The starting design was a 94-residue minibinder that lay against a largely helical face of a bacterial ABM domain-containing protein.

Target: MAELNAHSDRMVFIVNCKVKDTESFKTWTKDRAAKYVYDLKETNSISYEWHISEDGTEATLIEAFVDSDSMMVRLANHGASPLAAEVHDHVEMTSVLVLGNAKQDAIEALSAWGATFHSHHAGYNREIVGPR

Starting design: MPIDLPELKKILEELKARVSDPAMKSLFSQLLRIASEAEKGGDDFSEEEIFRIFAELARRRGIEVPERKYTPREILSMIVSYIIFLYVELREDQ

Predicted complex (target, then binder):
């Protein structure tokens, strides 16, 4: 239910990147990375979406999860996957931002990437299922 | 994006304390030394040494490493990704 200013356990993980080669990045993200993650069928991962700048030189990955533990499962599965190495063929990560009420274990683990953390404060979320 | 080396060292110390396998303890000790060297602001640590450590970590998980030369910073980022996996795995065993 989407009540105004309700407590939220939802996590959002945002990675900004420089793109190394625009065409290989577009192919890899669409045909390899997104498909690989999608096929894992991670129950509590809400979304995994790559966004690209107009000139194709910058990108943002945004992921959403039902809670902090679900975010950690996704990140652990990334670390144990071939994508952990492959991603460096295509991007240079420039910032990591974590939004939501992250648990201490997530803060400890993600601080190694120099992540910035902002806690949930206010608002609402009315989930939108698919684009129209 | 700079890796936060002090925070990485905290994780490595925790992992080293929790594992009993001497080979894993040795890998974490080597990573702690590399993180300390990187804190001095240099890239003068050996690419060969860092790659060897990453290759051993990947081998233990059956992860195929693509054929290409990685920068020391890329290798360290891959190691951080793997360390997050270990961190989650070890906490689930408590």
């Amino acid at each position: 239910m989407a009540e105004l200013n309700a407590h939220s356990d939802r996590m959002v993980f945002i990675v900004n990147c420089k793109v190394k080669d625009t065409e290989s990045f577009k192919t890899w993200t669409k045909d390899r990375a997104a498909k690989y993650v999608y096929d894992l069928k991670e129950t509590n991962s809400i979304s995994y979406e790559w966004h690209i700048s107009e000139d194709g030189t910058e990108a943002t990955l945004i992921e959403a999860f039902v809670d902090s533990d679900s975010m950690m499962v996704r990140l652990a599965n990334h670390g144990a996957s071939p994508l952990a190495a492959e991603v460096h063929d295509h991007v240079e990560m420039t910032s990591v931002l974590v939004l939501g009420n992250a648990k201490q274990d997530a803060i400890e683990a993600l601080s190694a990437w120099g992540a910035t953390f902002h806690s949930h404060h206010a608002g609402y979320n009315r989930e939108i299922v698919g684009p129209r | 994006m700079p890796i936060d080396l002090p925070e990485l060292k905290k994780i490595l110390e925790e992992l080293k304390a929790r594992v009993s396998d001497p080979a894993m303890k040795s890998l974490f000790s080597q990573l702690l030394r590399i993180a300390s060297e990187a804190e001095k602001g240099g890239d003068d640590f050996s690419e060969e040494e860092i790659f060897r450590i990453f290759a051993e970590l990947a081998r233990r998980r059956g992860i195929e490493v693509p054929e290409r030369k990685y920068t020391p910073r890329e290798i360290l980022s891959m190691i951080v990704s793997y360390i997050i996996f270990l961190y989650v795995e070890l906490r689930e065993d408590q």

The binder's helix 4 formed the center of the interface, setting Val80, Ile84, Phe85 and Val88 on a nonpolar patch that included target Met72, Leu75, Ala76 and Trp113. To one side, binder Arg68 and Glu74 formed salt bridges with target Asp89 and Lys20, respectively. The N-terminal loop added backbone hydrogen bonds.

All structures and outcomes here are computed predictions that have not been verified by measurement. Each candidate was made from the best design so far, called the parent, and compared with it. Residues not labeled as the target's belong to the binder.

## Candidate 1

Val80→Ile/Tyr82→Leu changed helix 4, where Val80 rested on target Ala112 and Trp113 and Tyr82 grazed target Gly79. The predicted effect on binding was an improvement, and this became the parent. The new residues kept the same partners. Isoleucine's extra carbon may have filled the space better, but neither edit was tested alone.

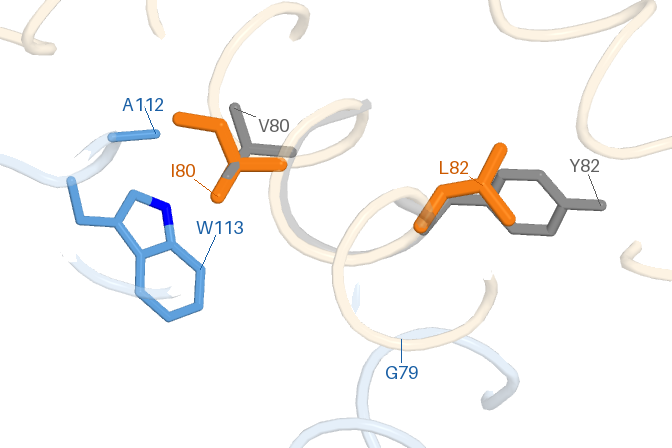
Val80→Ile/Tyr82→Leu, with old side chains gray, new ones orange, and target Gly79, Ala112 and Trp113 blue. These views use one predicted model apiece and draw its polar contacts as dashes; the discussion ignores those that don't recur across predictions.

## Candidate 2

Met78→Gly/Ile80→Leu/Phe85→Val altered three packing residues: Met78 lay on target Ala85 and His88, Ile80 on target Ala112 and Trp113, and Phe85 on target Ala76 and Ala80. The variant was predicted to bind far less strongly. Gly78 made no lasting contact, Leu80 kept only target Trp113, and Val85 only target Ala76. Thinner packing and glycine's tendency to loosen helices could both have contributed.

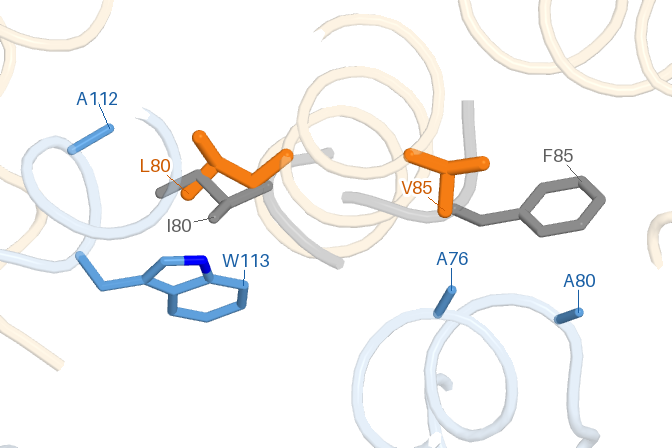
Ile80→Leu/Phe85→Val with target Ala76, Ala80, Ala112 and Trp113.

## Candidate 3

Ser81→Ala/Leu82→Ser replaced residues that only brushed the surface around target Gly79. Benchmarked against the parent, it ranked about equally for predicted binding and was not kept. Ala81 met target Trp113, to which Ser77 gained a backbone hydrogen bond, while Ser82 stayed peripheral. These additions apparently counted for little.

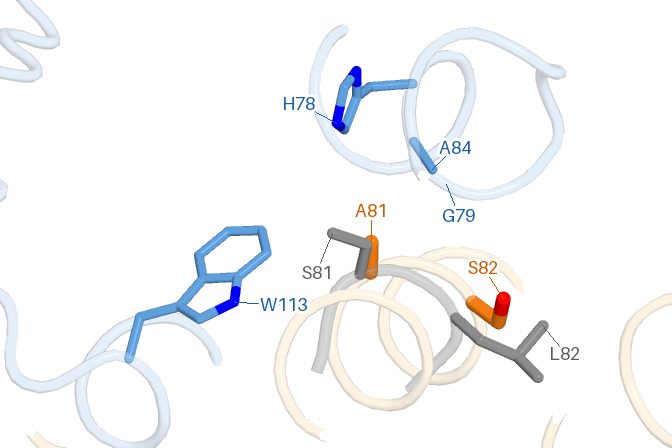
Ser81→Ala/Leu82→Ser near target His78, Gly79, Ala84 and Trp113.

## Candidate 4

In Leu8→Lys/Ile84→Leu, the old leucine in helix 1 had touched target Ala112, and the isoleucine target Leu75 and Trp113. The computed effect on binding was a large reduction. No reliable bound arrangement emerged, so there were no contacts to interpret. Placing a charge in a nonpolar site is one possible cause.

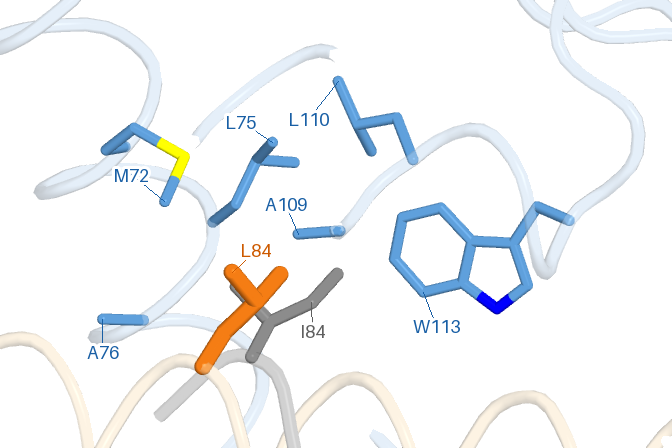
Ile84→Leu among target Met72, Leu75, Leu110 and Trp113.

## Candidate 5

Arg68→Lys exchanged the loop residue that paired with target Asp89. This variant was expected to bind far more strongly, and it became the parent. Lysine kept both the packing and the salt bridge, so the contacts do not explain the gain, although it belongs to this single edit.

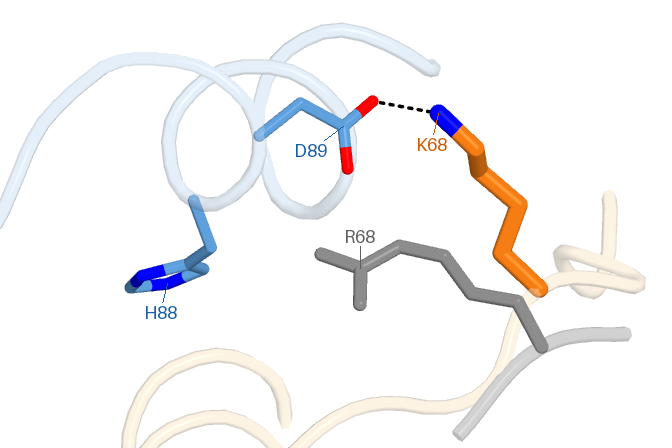
Arg68→Lys beside target His88 and Asp89.

## Candidate 6

Ile63→Met/Val88→Phe changed a loop contact with target Ala80 and a helix 4 contact with target Met72 and Ala76. It ranked below the parent for modelled binding. Both residues kept their partners, and Phe88 added target Val73, but Tyr70 lost its hydrogen bond to the backbone of target Ala85. The bulky ring may have shifted the binder's seating.

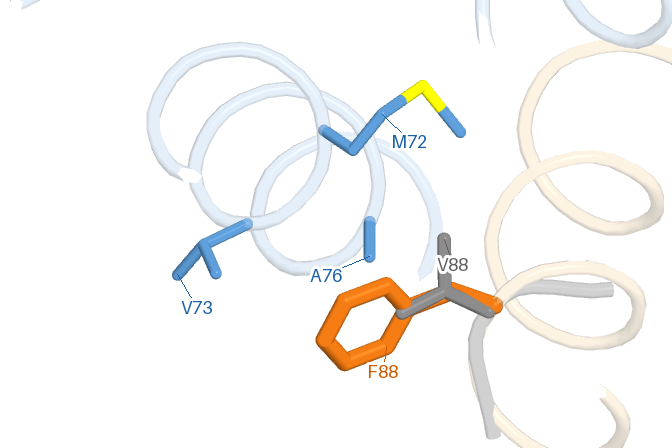
Val88→Phe with target Met72, Val73 and Ala76.

## Candidate 7

Before Ile11→Glu/Glu74→Val/Val88→Leu, Ile11 touched target Ala109, Glu74 engaged target Lys20 and His88, and Val88 lay on target Met72 and Ala76. The predicted effect was a large drop in binding. Glu11 scarcely reached the target, Val74 lost the salt bridge, Leu88 moved to target Val73, and Tyr70 lost much of its hold. Any of these could have mattered.

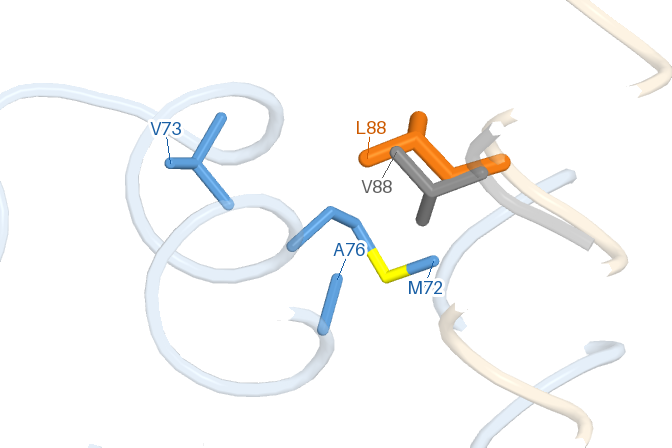
Val88→Leu with target Met72, Val73 and Ala76.

## Candidate 8

Tyr70→Trp/Glu74→Asp replaced the loop tyrosine, which hydrogen-bonded to target Ala85 and Asp89, and shortened the partner of target Lys20. The variant was predicted to bind less strongly. Asp74 preserved the salt bridge, while Trp70 kept the packing but neither hydrogen bond. That suggests a role for tyrosine's hydroxyl, though the shorter acid may share the blame.

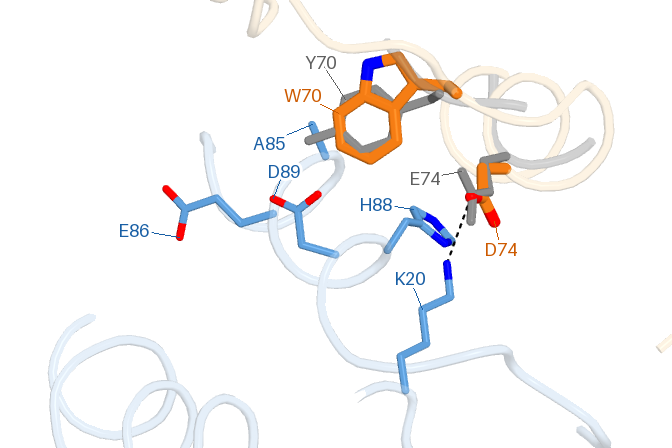
Tyr70→Trp/Glu74→Asp with target Lys20, Ala85, His88 and Asp89.

## Candidate 9

Glu7→Arg/Ile11→Met/Ile84→His changed helix 1 contacts with target Ser111 and Ala109, and the helix 4 contact with target Leu75 and Trp113. It ranked about level with the parent for computed binding and was set aside. Arg7 added target Ala112, and His84 kept its packing while hydrogen-bonding to the backbone of target Ala109. Losses at Tyr70 may have offset these gains.

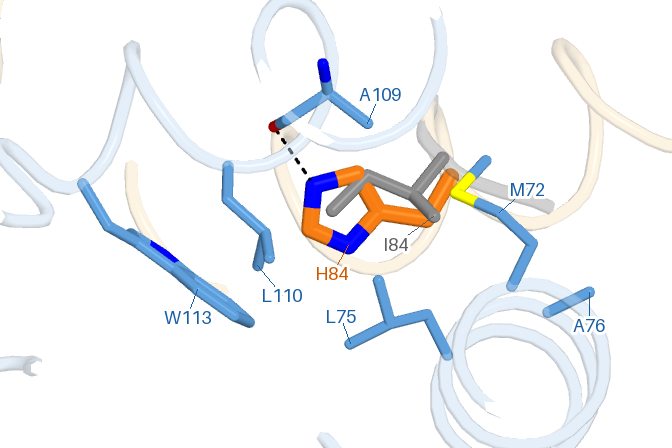
Ile84→His among target Leu75, Ala109 and Trp113.

## Candidate 10

Glu14→Arg/Glu74→Leu removed two acids: Glu14 in helix 1 sat near the like charge of target Glu108, and Glu74 paired with target Lys20. The modelled effect on binding was a large reduction. Arg14 formed a salt bridge with target Glu108, but Leu74 retained only packing against target His88. As with valine there, losing the charge at position 74 was probably costly.

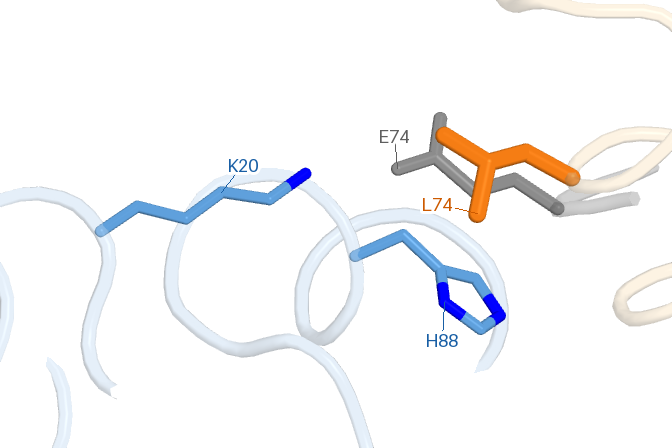
Glu74→Leu beside target Lys20 and His88.

## Candidate 11

Ile63→Tyr enlarged the loop residue resting on target Ala80. The variant was expected to bind far less strongly. Tyr63 additionally reached target Ser81 and Pro82, hydrogen-bonding to the serine's backbone, while Tyr70 let go of target Ala85. Accommodating the ring may have displaced the loop, so added contacts need not mean a better fit.

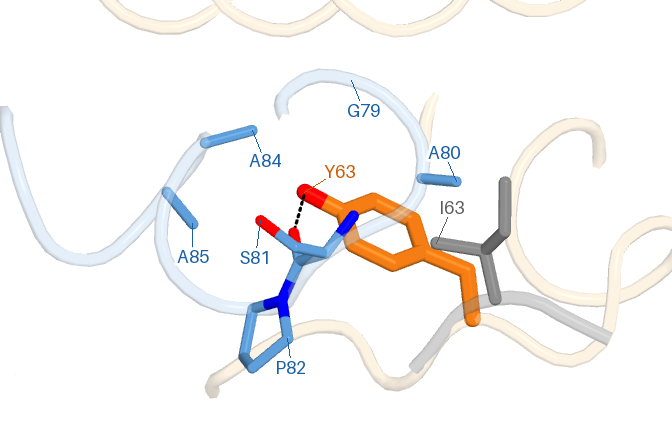
Ile63→Tyr with target Ala80, Ser81 and Pro82.

## Candidate 12

Before Asp4→Asn/Ser81→Gly/Phe85→Val, Asp4 shared a backbone hydrogen bond with target Ala112, Ser81 skimmed target Gly79 and Trp113, and Phe85 covered target Ala76 and Ala80. The candidate ranked higher for predicted binding and became the parent. Asn4 kept the bond, Val85 added target Gly79, Ile84 reached target Ala76, and Ser77 hydrogen-bonded to target Trp113. Smaller side chains may have let helix 4 settle closer. Val85 had also appeared in candidate 2, a reminder that a poor combination does not condemn each edit.

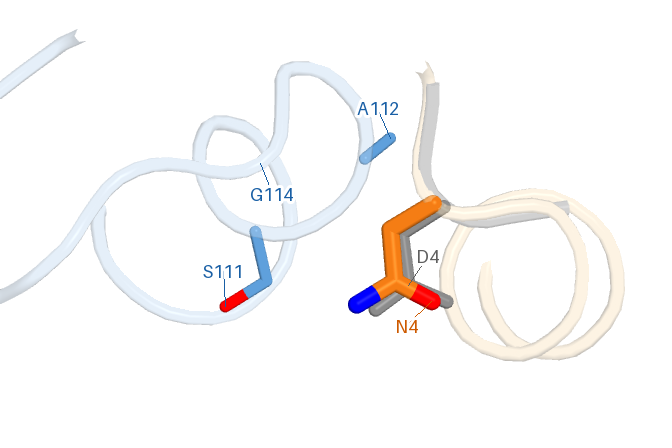
Asp4→Asn near target Ser111, Ala112 and Gly114.

## Candidate 13

Ile3→Val/Ile11→Leu changed a loop residue that grazed target Ala112 and Trp113, and a helix 1 residue against target Glu108 and Ala109. The predicted effect on binding was neutral, and the parent stayed. Leu11 kept only target Ala109, while Met1 traded its backbone bond with target Met93 for packing on target Phe13 and Val15, perhaps an even exchange.

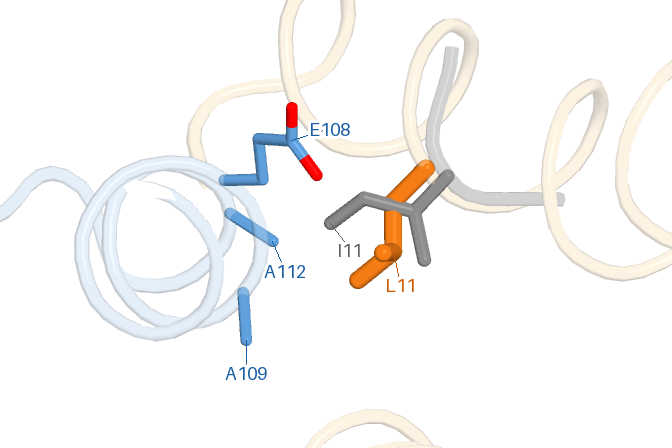
Ile11→Leu with target Glu108, Ala109 and Ala112.

## Candidate 14

Met78→Ala/Arg91→Pro edited helix 4, where Met78 lay on target Ala84 and Ala85 and Arg91 now formed salt bridges with target Asp69 and Asp105. The variant was computed to bind less strongly. Ala78 reached only target Ala84, and Pro91 had no stable partner. Reduced packing or proline's disruption of the helix could account for this.

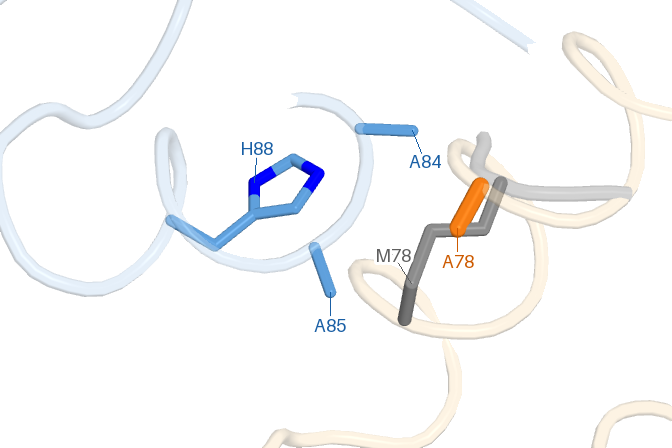
Met78→Ala near target Ala84, Ala85 and His88.

## Candidate 15

Tyr70→Gln/Leu82→Phe replaced the ring lying across target Ala85, His88 and Asp89, and a leucine just within reach of target Gly79. Against the parent, it ranked lower for predicted binding. Gln70 made only faint contact, without the hydrogen bonds, and Phe82 made none that lasted. The missing tyrosine seems the likelier cause.

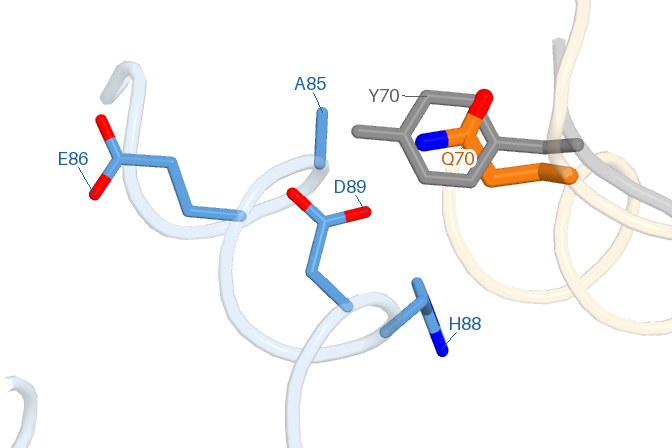
Tyr70→Gln with target Ala85, His88 and Asp89.

## Candidate 16

Met1→Ser/Glu7→Gly trimmed Met1, which touched target Met93, Val96 and Trp113, and Glu7, which touched target Ser111. The modelled effect on binding was neutral, and the edits were not kept. Both positions lost their packing, but Ser1 retained the backbone hydrogen bond with target Met93, and Asn4 gained one to target Ser111. The old side chains appeared dispensable.

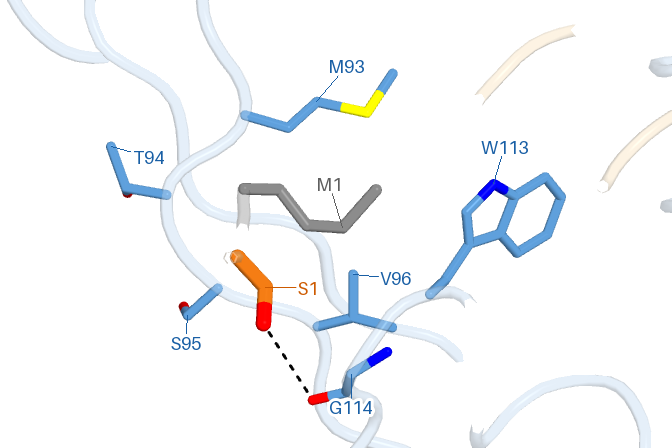
Met1→Ser beside target Met93, Val96 and Trp113.

## Candidate 17

Pro66→Tyr/Met78→Asn changed a loop proline on target Ala85 and the methionine spanning target Ala84 and Ala85. The variant was predicted to bind less strongly. Tyr66 kept its partner, while Asn78 gave up target Ala85 and hydrogen-bonded to target His88. As with glycine and alanine, a short side chain may have been a poor substitute for methionine's nonpolar reach.

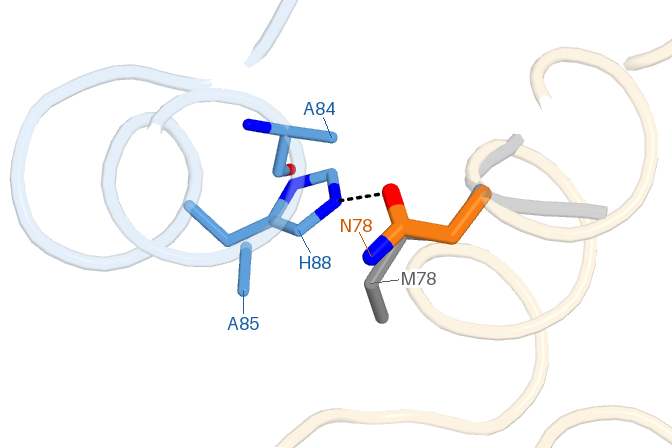
Met78→Asn with target Ala84, Ala85 and His88.

## Candidate 18

Tyr87→Val/Arg91→Asn shortened two helix 4 residues: Tyr87 rested on target Met72 and Ala109, and Arg91 paired with target Asp69 and Asp105. It ranked above the parent for predicted binding and was kept. Val87 touched the target only lightly, Asn91 hydrogen-bonded to target Asp105, and Ile84 gained target Met72 and Leu110. Less bulk may have seated Ile84 better, outweighing the loss of the salt bridges and of Ile11's contacts.

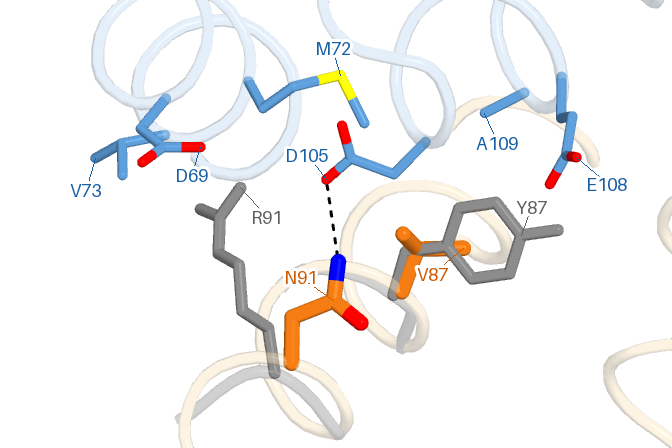
Tyr87→Val/Arg91→Asn with target Asp69, Met72, Asp105 and Ala109.

## What the target wants

Candidate 18 was the best design overall, with a confidently modelled interface and far better predicted binding than the start. It carried Asp4→Asn/Arg68→Lys/Val80→Ile/Ser81→Gly/Tyr82→Leu/Phe85→Val/Tyr87→Val/Arg91→Asn.

Final design: MPINLPELKKILEELKARVSDPAMKSLFSQLLRIASEAEKGGDDFSEEEIFRIFAELARRRGIEVPEKKYTPREILSMIIGLIIVLVVELNEDQ

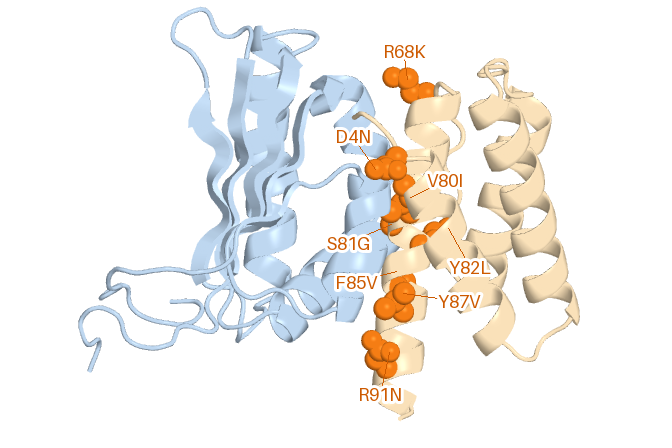
The final complex, with the target pale blue, the binder pale orange, and side chains that differ from the start as orange spheres.

The predictions favored compact, branched nonpolar residues along helix 4: Ile80 and Ile84 against target Trp113, and Val85 and Val88 around target Ala76. They also favored modest side chains at 81, 87 and 91, and a long methionine at 78 over target Ala84 and Ala85. At the polar edge, they favored Lys68 opposite target Asp89, Glu74 opposite target Lys20, and Tyr70 supplying both a ring and a hydroxyl. The N-terminal loop seemed to depend more on its backbone than on its side chains.

Only the edits Arg68→Lys and Ile63→Tyr were tested alone, so the other preferences are inferences from combinations. With that caution, the predictions argued against extra bulk at 63 or 88, a charge at 8, loss of the acid at 74, replacement of Tyr70, shortening of Met78, and proline at 91.